Interviewer: The chemical problem here is a mixed surface. The target is the DUF2564 domain-containing protein from Bacillaceae, and the site is a helical face where greasy side chains sit among lysines, glutamates and glutamines. A binder has to cover the greasy patches without leaving the charged and polar groups unpartnered. The binder is a nanobody, and both chains are numbered sequentially from their first residue.
Target sequence: MIDDALHALHHAEKAVVDAQGNPGSGEFQRAFQKLQLAKEQIKKHQNDELDPEERHHLDLAAEQAIHLHETLESLEDQGPL
Starting nanobody: QVQLVESGGGLVQAGGSLRLSCVVSGSVFNVFAMGWYRQAPGKQRELVAAILSGGGKVYVDSVKGRFTISKDNAKKTVYLQMNSLKPEDTADYFCNLQNMRSINDDVWGQGTQVTVSS

In silico complex, binder last:
């Protein structure tokens, strides 16, 4: 079941939103850690026998994980200039 | 193609120090982050520390204040300085490179064993 991966990604999304609201706090590190957990759960299912709908949702989750990582990089780069 | 080669592991007494190195060879493109993960027998692999392309550093709570991640871009090397080592730090330590294109394009080293005796 890919539900664990989708759940982990949702938690990572929430953590990234929290980090956006609190730049320069421990929320950035927490968001990074949750995102790594989500990426690991998504990777666990890559070789599973998934129906087309599950495969599609897993592929979208993988793409979103990349976008969340890019968002975290952007928050770091927006530190004091 | 990209290869990661770890070194610096070994046997050390509790309270001791080790410095792990991860040398990157090959052409590297669109890197998000490089980091160190560890896996103890019977446990899942866990993040230890990461350094992002912008220079930001992340540490898990269990190693904060004891471990320091750094990089030397000229030598294409990422380091993990491990101080005040504890038996619970015993694990196989893996270097990882995360690519911006896909989560499936991560590169892993073969690992270097760290054993901390009491």
């Amino acid at each position: 079941m890919i539900d664990d991966a989708l759940h982990a990604l949702h938690h990572a999304e929430k953590a990234v939103v929290d980090a956006q609201g609190n730049p320069g706090s421990g929320e950035f590190q927490r968001a990074f850690q949750k995102l790594q957990l989500a990426k690991e759960q998504i990777k666990k299912h890559q070789n599973d026998e998934l129906d087309p709908e599950e495969r599609h949702h897993l592929d979208l989750a993988a793409e979103q994980a990349i976008h969340l990582h890019e968002t975290l990089e952007s928050l770091e780069d927006q530190g004091p200039l | 193609q990209v290869q990661l080669v770890e070194s610096g592991g070994g046997l050390v007494q509790a309270g001791g120090s080790l410095r792990l190195s991860c040398v990157v060879s090959g052409s590297v493109f669109n890197v998000f982050a490089m980091g160190w993960y560890r896996q103890a027998p019977g446990k899942q692999r866990e993040l230890v520390a990461a350094i992002l392309s912008g220079g930001g550093k992340v540490y898990v709570d269990s190693v904060k204040g004891r471990f320091t991640i750094s990089k030397d871009n000229a030598k294409k090397t990422v380091y993990l300085q491990m101080n005040s080592l504890k038996p619970e730090d015993t694990a196989d330590y893996f270097c990882n490179l995360q690519n911006m294109r896909s989560i499936n394009d991560d590169v892993w080293g073969q690992g270097t064993q760290v054993t901390v005796s009491s």
What does the starting design put against that surface?

Designer: Its CDR2 lays L52, A50 and V58 around the target's F32. In CDR3, I103 covers a patch that includes the target's I42, A62 and I66, while D106 forms a salt bridge with the target's K43 and Q98 hydrogen-bonds to its Q36 and K39. All of this is computed: a model predicts the interfaces and scores the changes in binding, and nothing is measured. Whether any of these designs really binds is unknown.

Interviewer: Trial 1 is L52->R, in CDR2. Up, down, or flat?

Designer: Flat, by prediction, so the starting design remains the running best. L52 packs against the target's F28, F32 and E76. R52 keeps F28 and E76, adds a salt bridge to E76 and hydrogen-bonds to the backbone of L72, but gives up F32. Perhaps the new charge pairing roughly pays for the lost greasy contact.

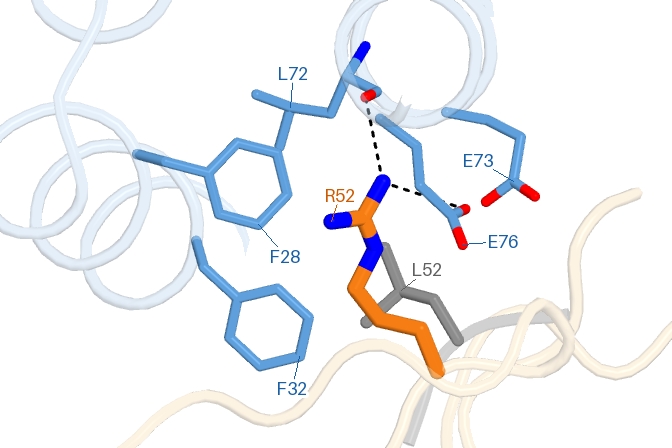
L52->R near the target's F28, F32, L72, E73 and E76, with the old side chain in gray, the new one in orange and the target's residues in blue. The close-ups each come from a single predicted structure, whose polar contacts are dashed; the discussion ignores those that don't recur across predictions.

Interviewer: Trial 2 moves to CDR1, with F32->T in the binder. Does it gain or lose affinity for the target?

Designer: Neither; the predicted affinity is about unchanged, and the running best stays put. The binder's F32 rests on the target's I66, H69 and E70. Threonine is much smaller, and the model cannot place it with any certainty. The aromatic ring may simply contribute little in this version of the design.

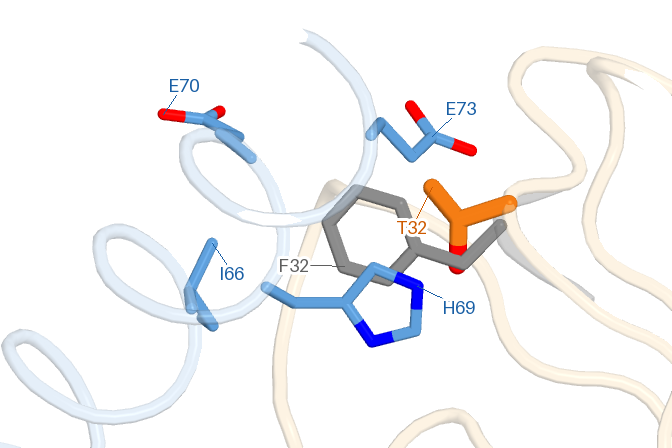
F32->T in the binder, with the target's I66, H69, E70 and E73.

Interviewer: Trial 3 makes two mutations together, K57->T in CDR2 and M100->R in CDR3. If it were built, would it beat the running best?

Designer: Most likely, yes, and by a large predicted margin, so it becomes the running best. Before, K57 only grazes the target's Q29, and M100 only grazes I66 and E70. Now T57 makes a backbone hydrogen bond to Q29. R100 packs on E73, forms a salt bridge with it, and makes a backbone hydrogen bond to H69. S53 loses its hydrogen bond to E73. A positive arginine suits a negative glutamate, which plausibly helps, but the two mutations arrive together and the trial cannot divide the credit.

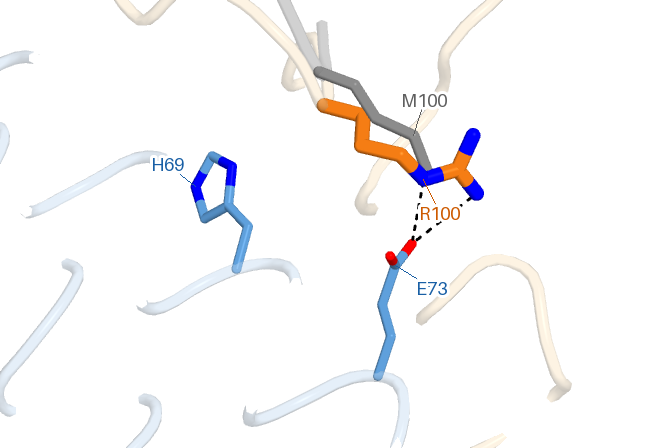
M100->R beside the target's H69 and E73.

Interviewer: Trial 4 is Q98->L, in CDR3. Does it raise, lower, or preserve binding?

Designer: It lowers it, with a large predicted drop, and is not carried forward. Q98 hydrogen-bonds to the target's Q36 and K39. The model finds no reliable placement for L98, and a leucine side chain cannot form hydrogen bonds. The likely cost is two polar target residues left without their partner.

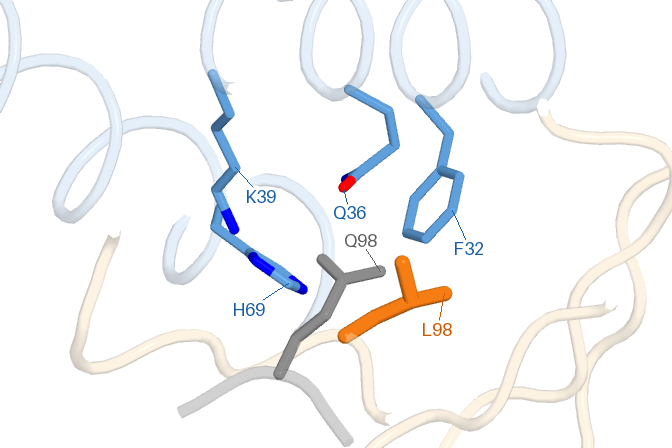
Q98->L with the target's F32, Q36, K39 and H69.

Interviewer: Trial 5 returns to one of the new residues: T57->F, in CDR2. Up, down, or flat?

Designer: Down, plainly, in the model's estimate, so T57 stays. The backbone hydrogen bond from T57 to the target's Q29 disappears, and F57 settles on nothing. Nearby, G54 loses its backbone hydrogen bond to E76 and V58 comes away from the target's F32. L47 does pick up Q33, and W108 a hydrogen bond to E40. My inference is that a large aromatic side chain finds no greasy partner here.

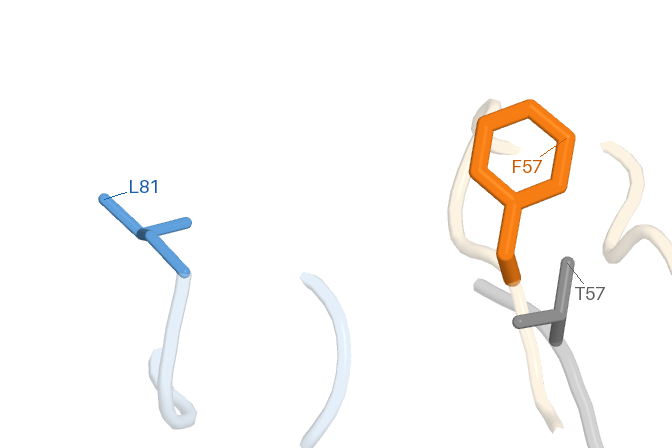
T57->F, with the target's L81.

Interviewer: Trial 6 is G54->L, also in CDR2. Does it gain or lose affinity?

Designer: Neither, as modelled; it ranks about even, and the running best is kept. G54 makes a backbone hydrogen bond to the target's E76. L54 keeps that bond and also packs on E76 and D77. Those are acidic residues, so a greasy side chain probably earns little from touching them.

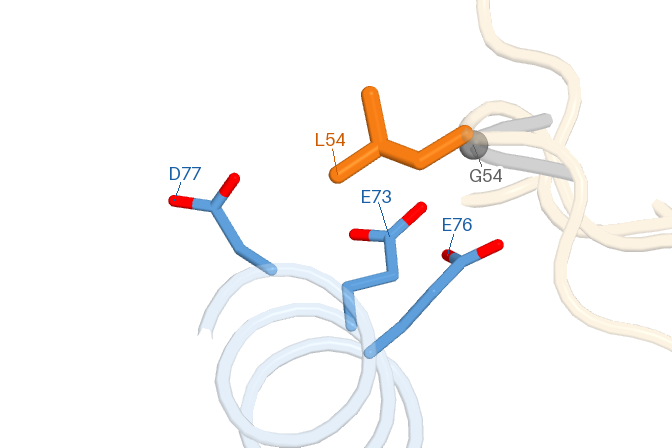
G54->L near the target's E73, E76 and D77.

Interviewer: Trial 7 pairs F32->R in CDR1 with I103->P in CDR3. Assuming it were built, would it beat the running best?

Designer: Probably not; it is predicted to fall far short, and it is dropped. In the running best, the binder's F32 packs on the target's F32, H69, L72 and E73, while I103 covers K39, I42, K43, A62 and I66. Neither R32 nor P103 can be placed confidently. Losing two greasy contact points at once is the likely trouble, though the trial cannot say which matters more.

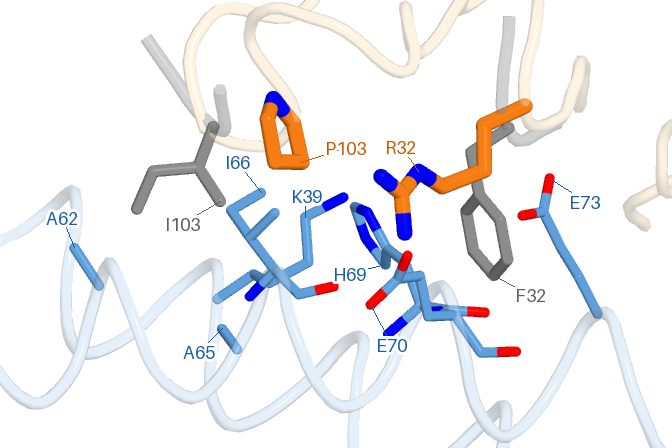
F32->R/I103->P laid onto the earlier design's pose, with the target's K39, A62, A65, I66, H69, E70 and E73.

Interviewer: Trial 8 goes back to position 54 in CDR2 with G54->I. Does it raise, lower, or preserve binding?

Designer: It lowers it, by a plain predicted margin, so the glycine stays. I54 packs on the target's E73 and E76, but the backbone hydrogen bonds that G54, G55 and G56 make to E76 all vanish. Leucine at this position keeps its own backbone bond and comes out even. That suggests the loop's hydrogen bonds to E76 count for more than extra greasy contact.

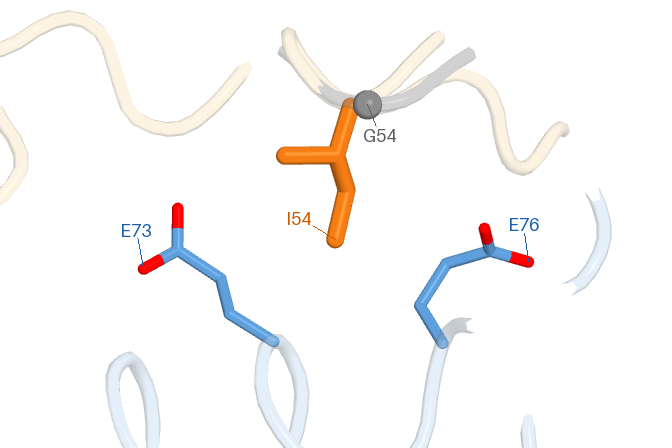
G54->I beside the target's E73 and E76.

Interviewer: Trial 9 is D106->G, in CDR3. Up, down, or flat?

Designer: Down, and steeply, in the prediction; D106 is retained. The aspartate forms salt bridges with the target's K39 and K43. Glycine has no side chain to replace them, and its own placement is uncertain. Two lysines losing their negative partner is a reasonable explanation.

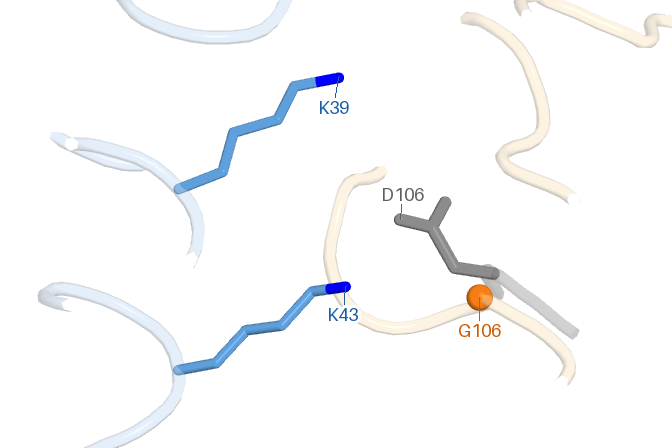
D106->G with the target's K39 and K43.

Interviewer: Trial 10 combines F32->P in CDR1 with G56->R in CDR2. Does it gain or lose affinity?

Designer: It loses affinity, plainly, according to the model, and goes no further. The binder's F32 touches the target's F32, H69, L72 and E73, while P32 reaches only H69. R56 keeps the backbone hydrogen bond that G56 makes to E76, and adds packing on F28 and E76. D106 also loses its salt bridge to K39. The shrunken contact at position 32 may be the cost, but the paired mutations leave that unsettled.

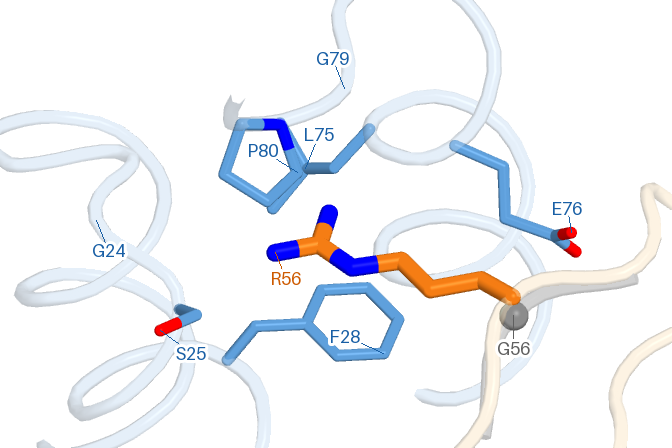
G56->R with the target's G24, S25, F28, L75, E76, G79 and P80.

Interviewer: Trial 11 is N99->L, in CDR3. If it were built, would it beat the running best?

Designer: Most likely, yes; the predicted gain is plain, and L99 joins the running best. N99 only brushes the target's I66 and H69, whereas L99 makes a backbone hydrogen bond to H69. Yet I103 gives up K43 and I66, and D106 gives up K39. The contacts don't really account for the improvement, since the one new bond comes from the backbone rather than from the leucine side chain.

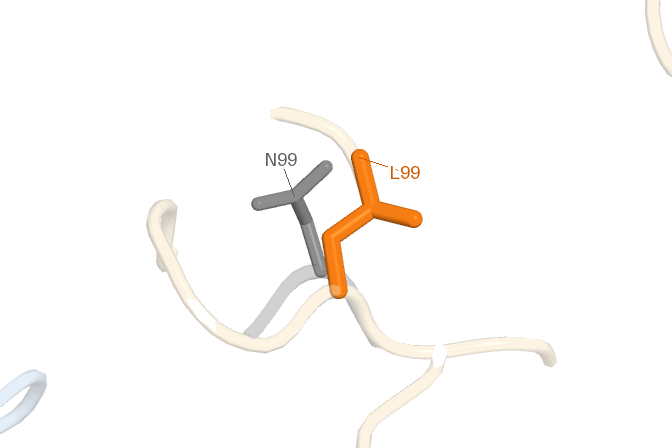
N99->L, with no target residue close enough to be drawn.

Interviewer: Trial 12 is N30->D, in CDR1. Does it raise, lower, or preserve binding?

Designer: It preserves it, as far as the model can tell, and the running best is unchanged. Neither N30 nor D30 holds any lasting contact with the target, so a new negative charge there probably has little to act on. The one recorded shift is elsewhere: N104 stops packing on the target's Q46.

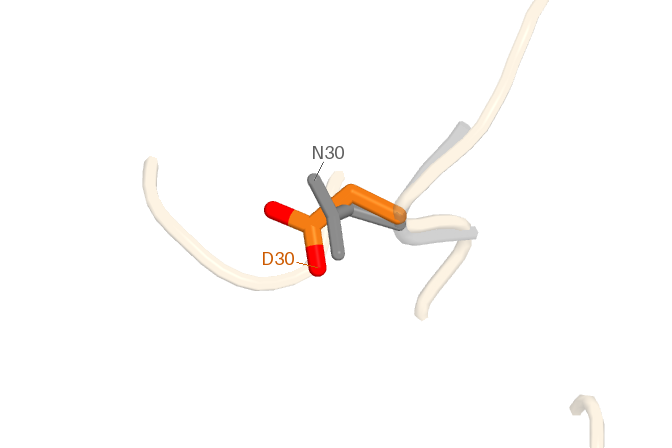
N30->D, with no target residue close enough to be drawn.

Interviewer: Trial 13 is N104->G, in CDR3. Up, down, or flat?

Designer: Down, by a large predicted margin, so N104 stays. G104 loses the packing on the target's Q46, but trial 12 loses that same contact and stays level, so it can't be the whole story. More is lost here: L52 leaves E76, and the backbone hydrogen bonds from G56 to E76 and from R100 to H69 disappear. A new salt bridge from R45 to E40 evidently doesn't make up for it. The wider disruption is the likelier cause.

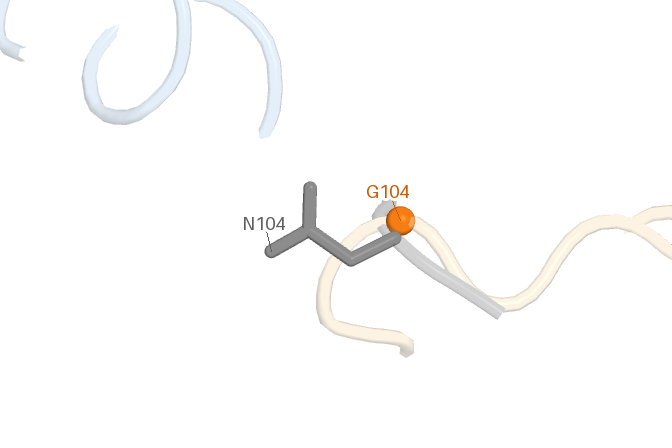
N104->G, with the old binder laid onto the new pose and no target residue close enough to be drawn.

Interviewer: Trial 14 is S102->V, in CDR3. Does it gain or lose affinity?

Designer: It loses affinity, heavily, by the model's reckoning, and is set aside. S102 itself only skims the target's I66 and H69, and V102 touches nothing consistently. The changes show up around it: R100 loses its backbone hydrogen bond to H69, and I103 trades I42 and A62 for I66. R45 gains a salt bridge to E40 and L47 gains Q33. I infer that the bulkier, greasier valine upsets its neighbors in the loop.

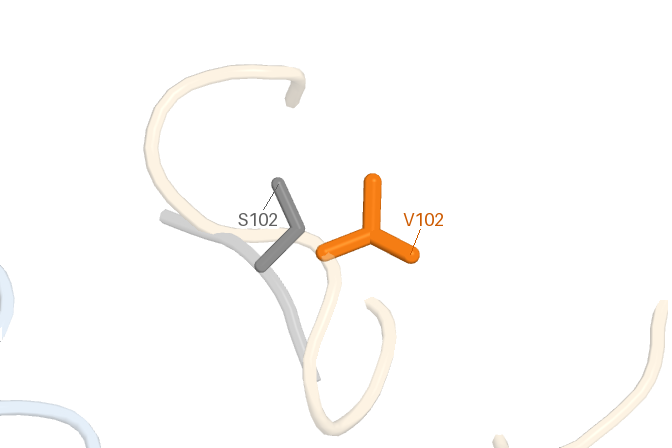
S102->V, with the old binder laid onto the new pose and no target residue close enough to be drawn.

Interviewer: Trial 15 joins I103->R and D106->N, both in CDR3. Would it beat the running best if it were built?

Designer: Probably not; it is predicted to fall plainly short, and neither mutation is kept. I103 packs on the target's K39, I42 and A62, whereas R103 forms a salt bridge with E63 instead. D106 pairs with K43, but N106 carries no charge and holds no steady contact. The whole pose shifts as well, costing the backbone hydrogen bonds from G56 to E76 and from R100 to H69. Losing the negative charge opposite K43 probably hurts, though the pairing hides each mutation's share.

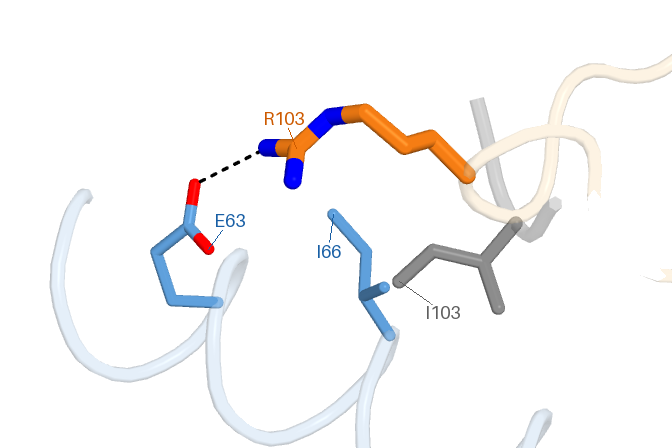
I103->R near the target's E63 and I66, with the old binder laid onto the new pose.

Interviewer: Trial 16 is V58->T, in CDR2. Does it raise, lower, or preserve binding?

Designer: It raises it, by a plain predicted step, and becomes the running best. V58 packs on the target's F28, Q29 and F32. T58 leaves F28 but keeps Q29 and F32, adds Q33, and its side chain hydrogen-bonds to the backbone of Q29 and Q33. Valine is almost the same size but has no polar group to do that, which is the likely advantage. L99 loses its backbone hydrogen bond to H69 here, so that bond doesn't seem essential.

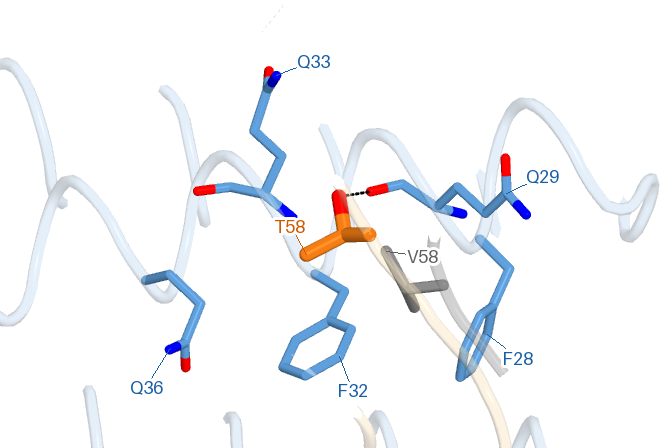
V58->T with the target's F28, Q29, F32, Q33 and Q36.

Interviewer: Trial 17 is A50->M, in CDR2. Up, down, or flat?

Designer: Down, and far down, in the prediction, so A50 stays. The alanine packs on the target's F32 and Q36, while M50 keeps only F32. Around it, the binder's F32 loses L35, Y37 loses E40 and T58 loses its packing on Q33. A longer side chain probably crowds a spot that suits a small one.

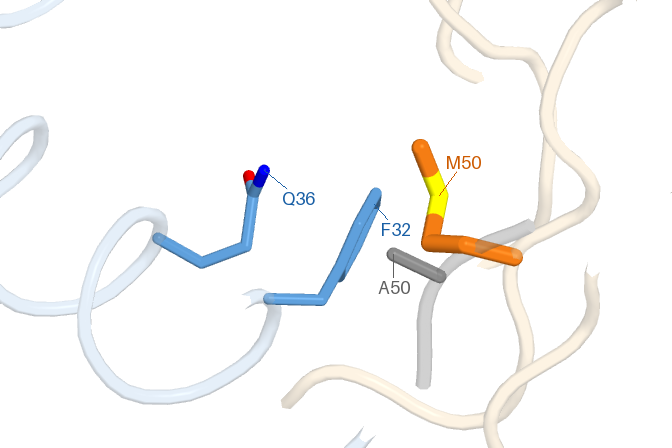
A50->M beside the target's F32 and Q36.

Interviewer: So which design is the overall best?

Designer: The running best from trial 16, which carries K57->T, M100->R, N99->L and V58->T. It is predicted to bind far better than the starting design.
Overall best nanobody: QVQLVESGGGLVQAGGSLRLSCVVSGSVFNVFAMGWYRQAPGKQRELVAAILSGGGTTYVDSVKGRFTISKDNAKKTVYLQMNSLKPEDTADYFCNLQLRRSINDDVWGQGTQVTVSS

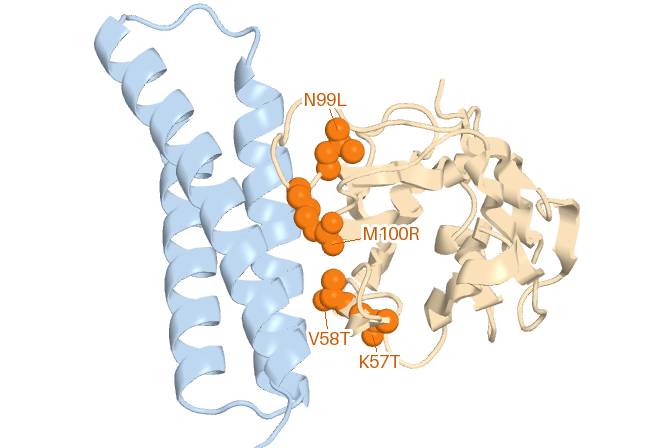
The whole final complex, with the target in pale blue, the binder in pale orange and the side chains that differ from the start as orange spheres.

Interviewer: What does this target want from a binder?

Designer: The predictions favor a CDR3 that matches charge and polarity closely. Position 106 wants a negative side chain for the target's K43, and position 98 wants one that can hydrogen-bond to Q36 and K39. Arginine at 100 suits E73, though its gain arrives together with K57->T. Isoleucine at 103 covers I42 and A62; proline and arginine both do worse there, but only alongside a second mutation. N104 and S102 are best left alone, even though S102 hardly touches the target. Leucine is favored over asparagine at 99, for reasons the contacts leave open.

In CDR2, position 50 wants a small side chain against the target's F32 and Q36. Position 58 wants a compact one that can also hydrogen-bond, as threonine does. Threonine beats phenylalanine at 57. The glycines at 54 to 56 hold E76 through their backbone, so avoid changes that break those bonds: at 54, leucine is tolerated and isoleucine is not. Position 52 takes leucine or arginine about equally, at least in the starting design.

The binder's own F32 is the least settled. Threonine there costs nothing noticeable in the starting design, while arginine and proline appear only in losing pairs. Overall, the predictions favor greasy contact where the target is greasy, an opposite charge facing its lysines and E73, and no bulk where the fit is already close.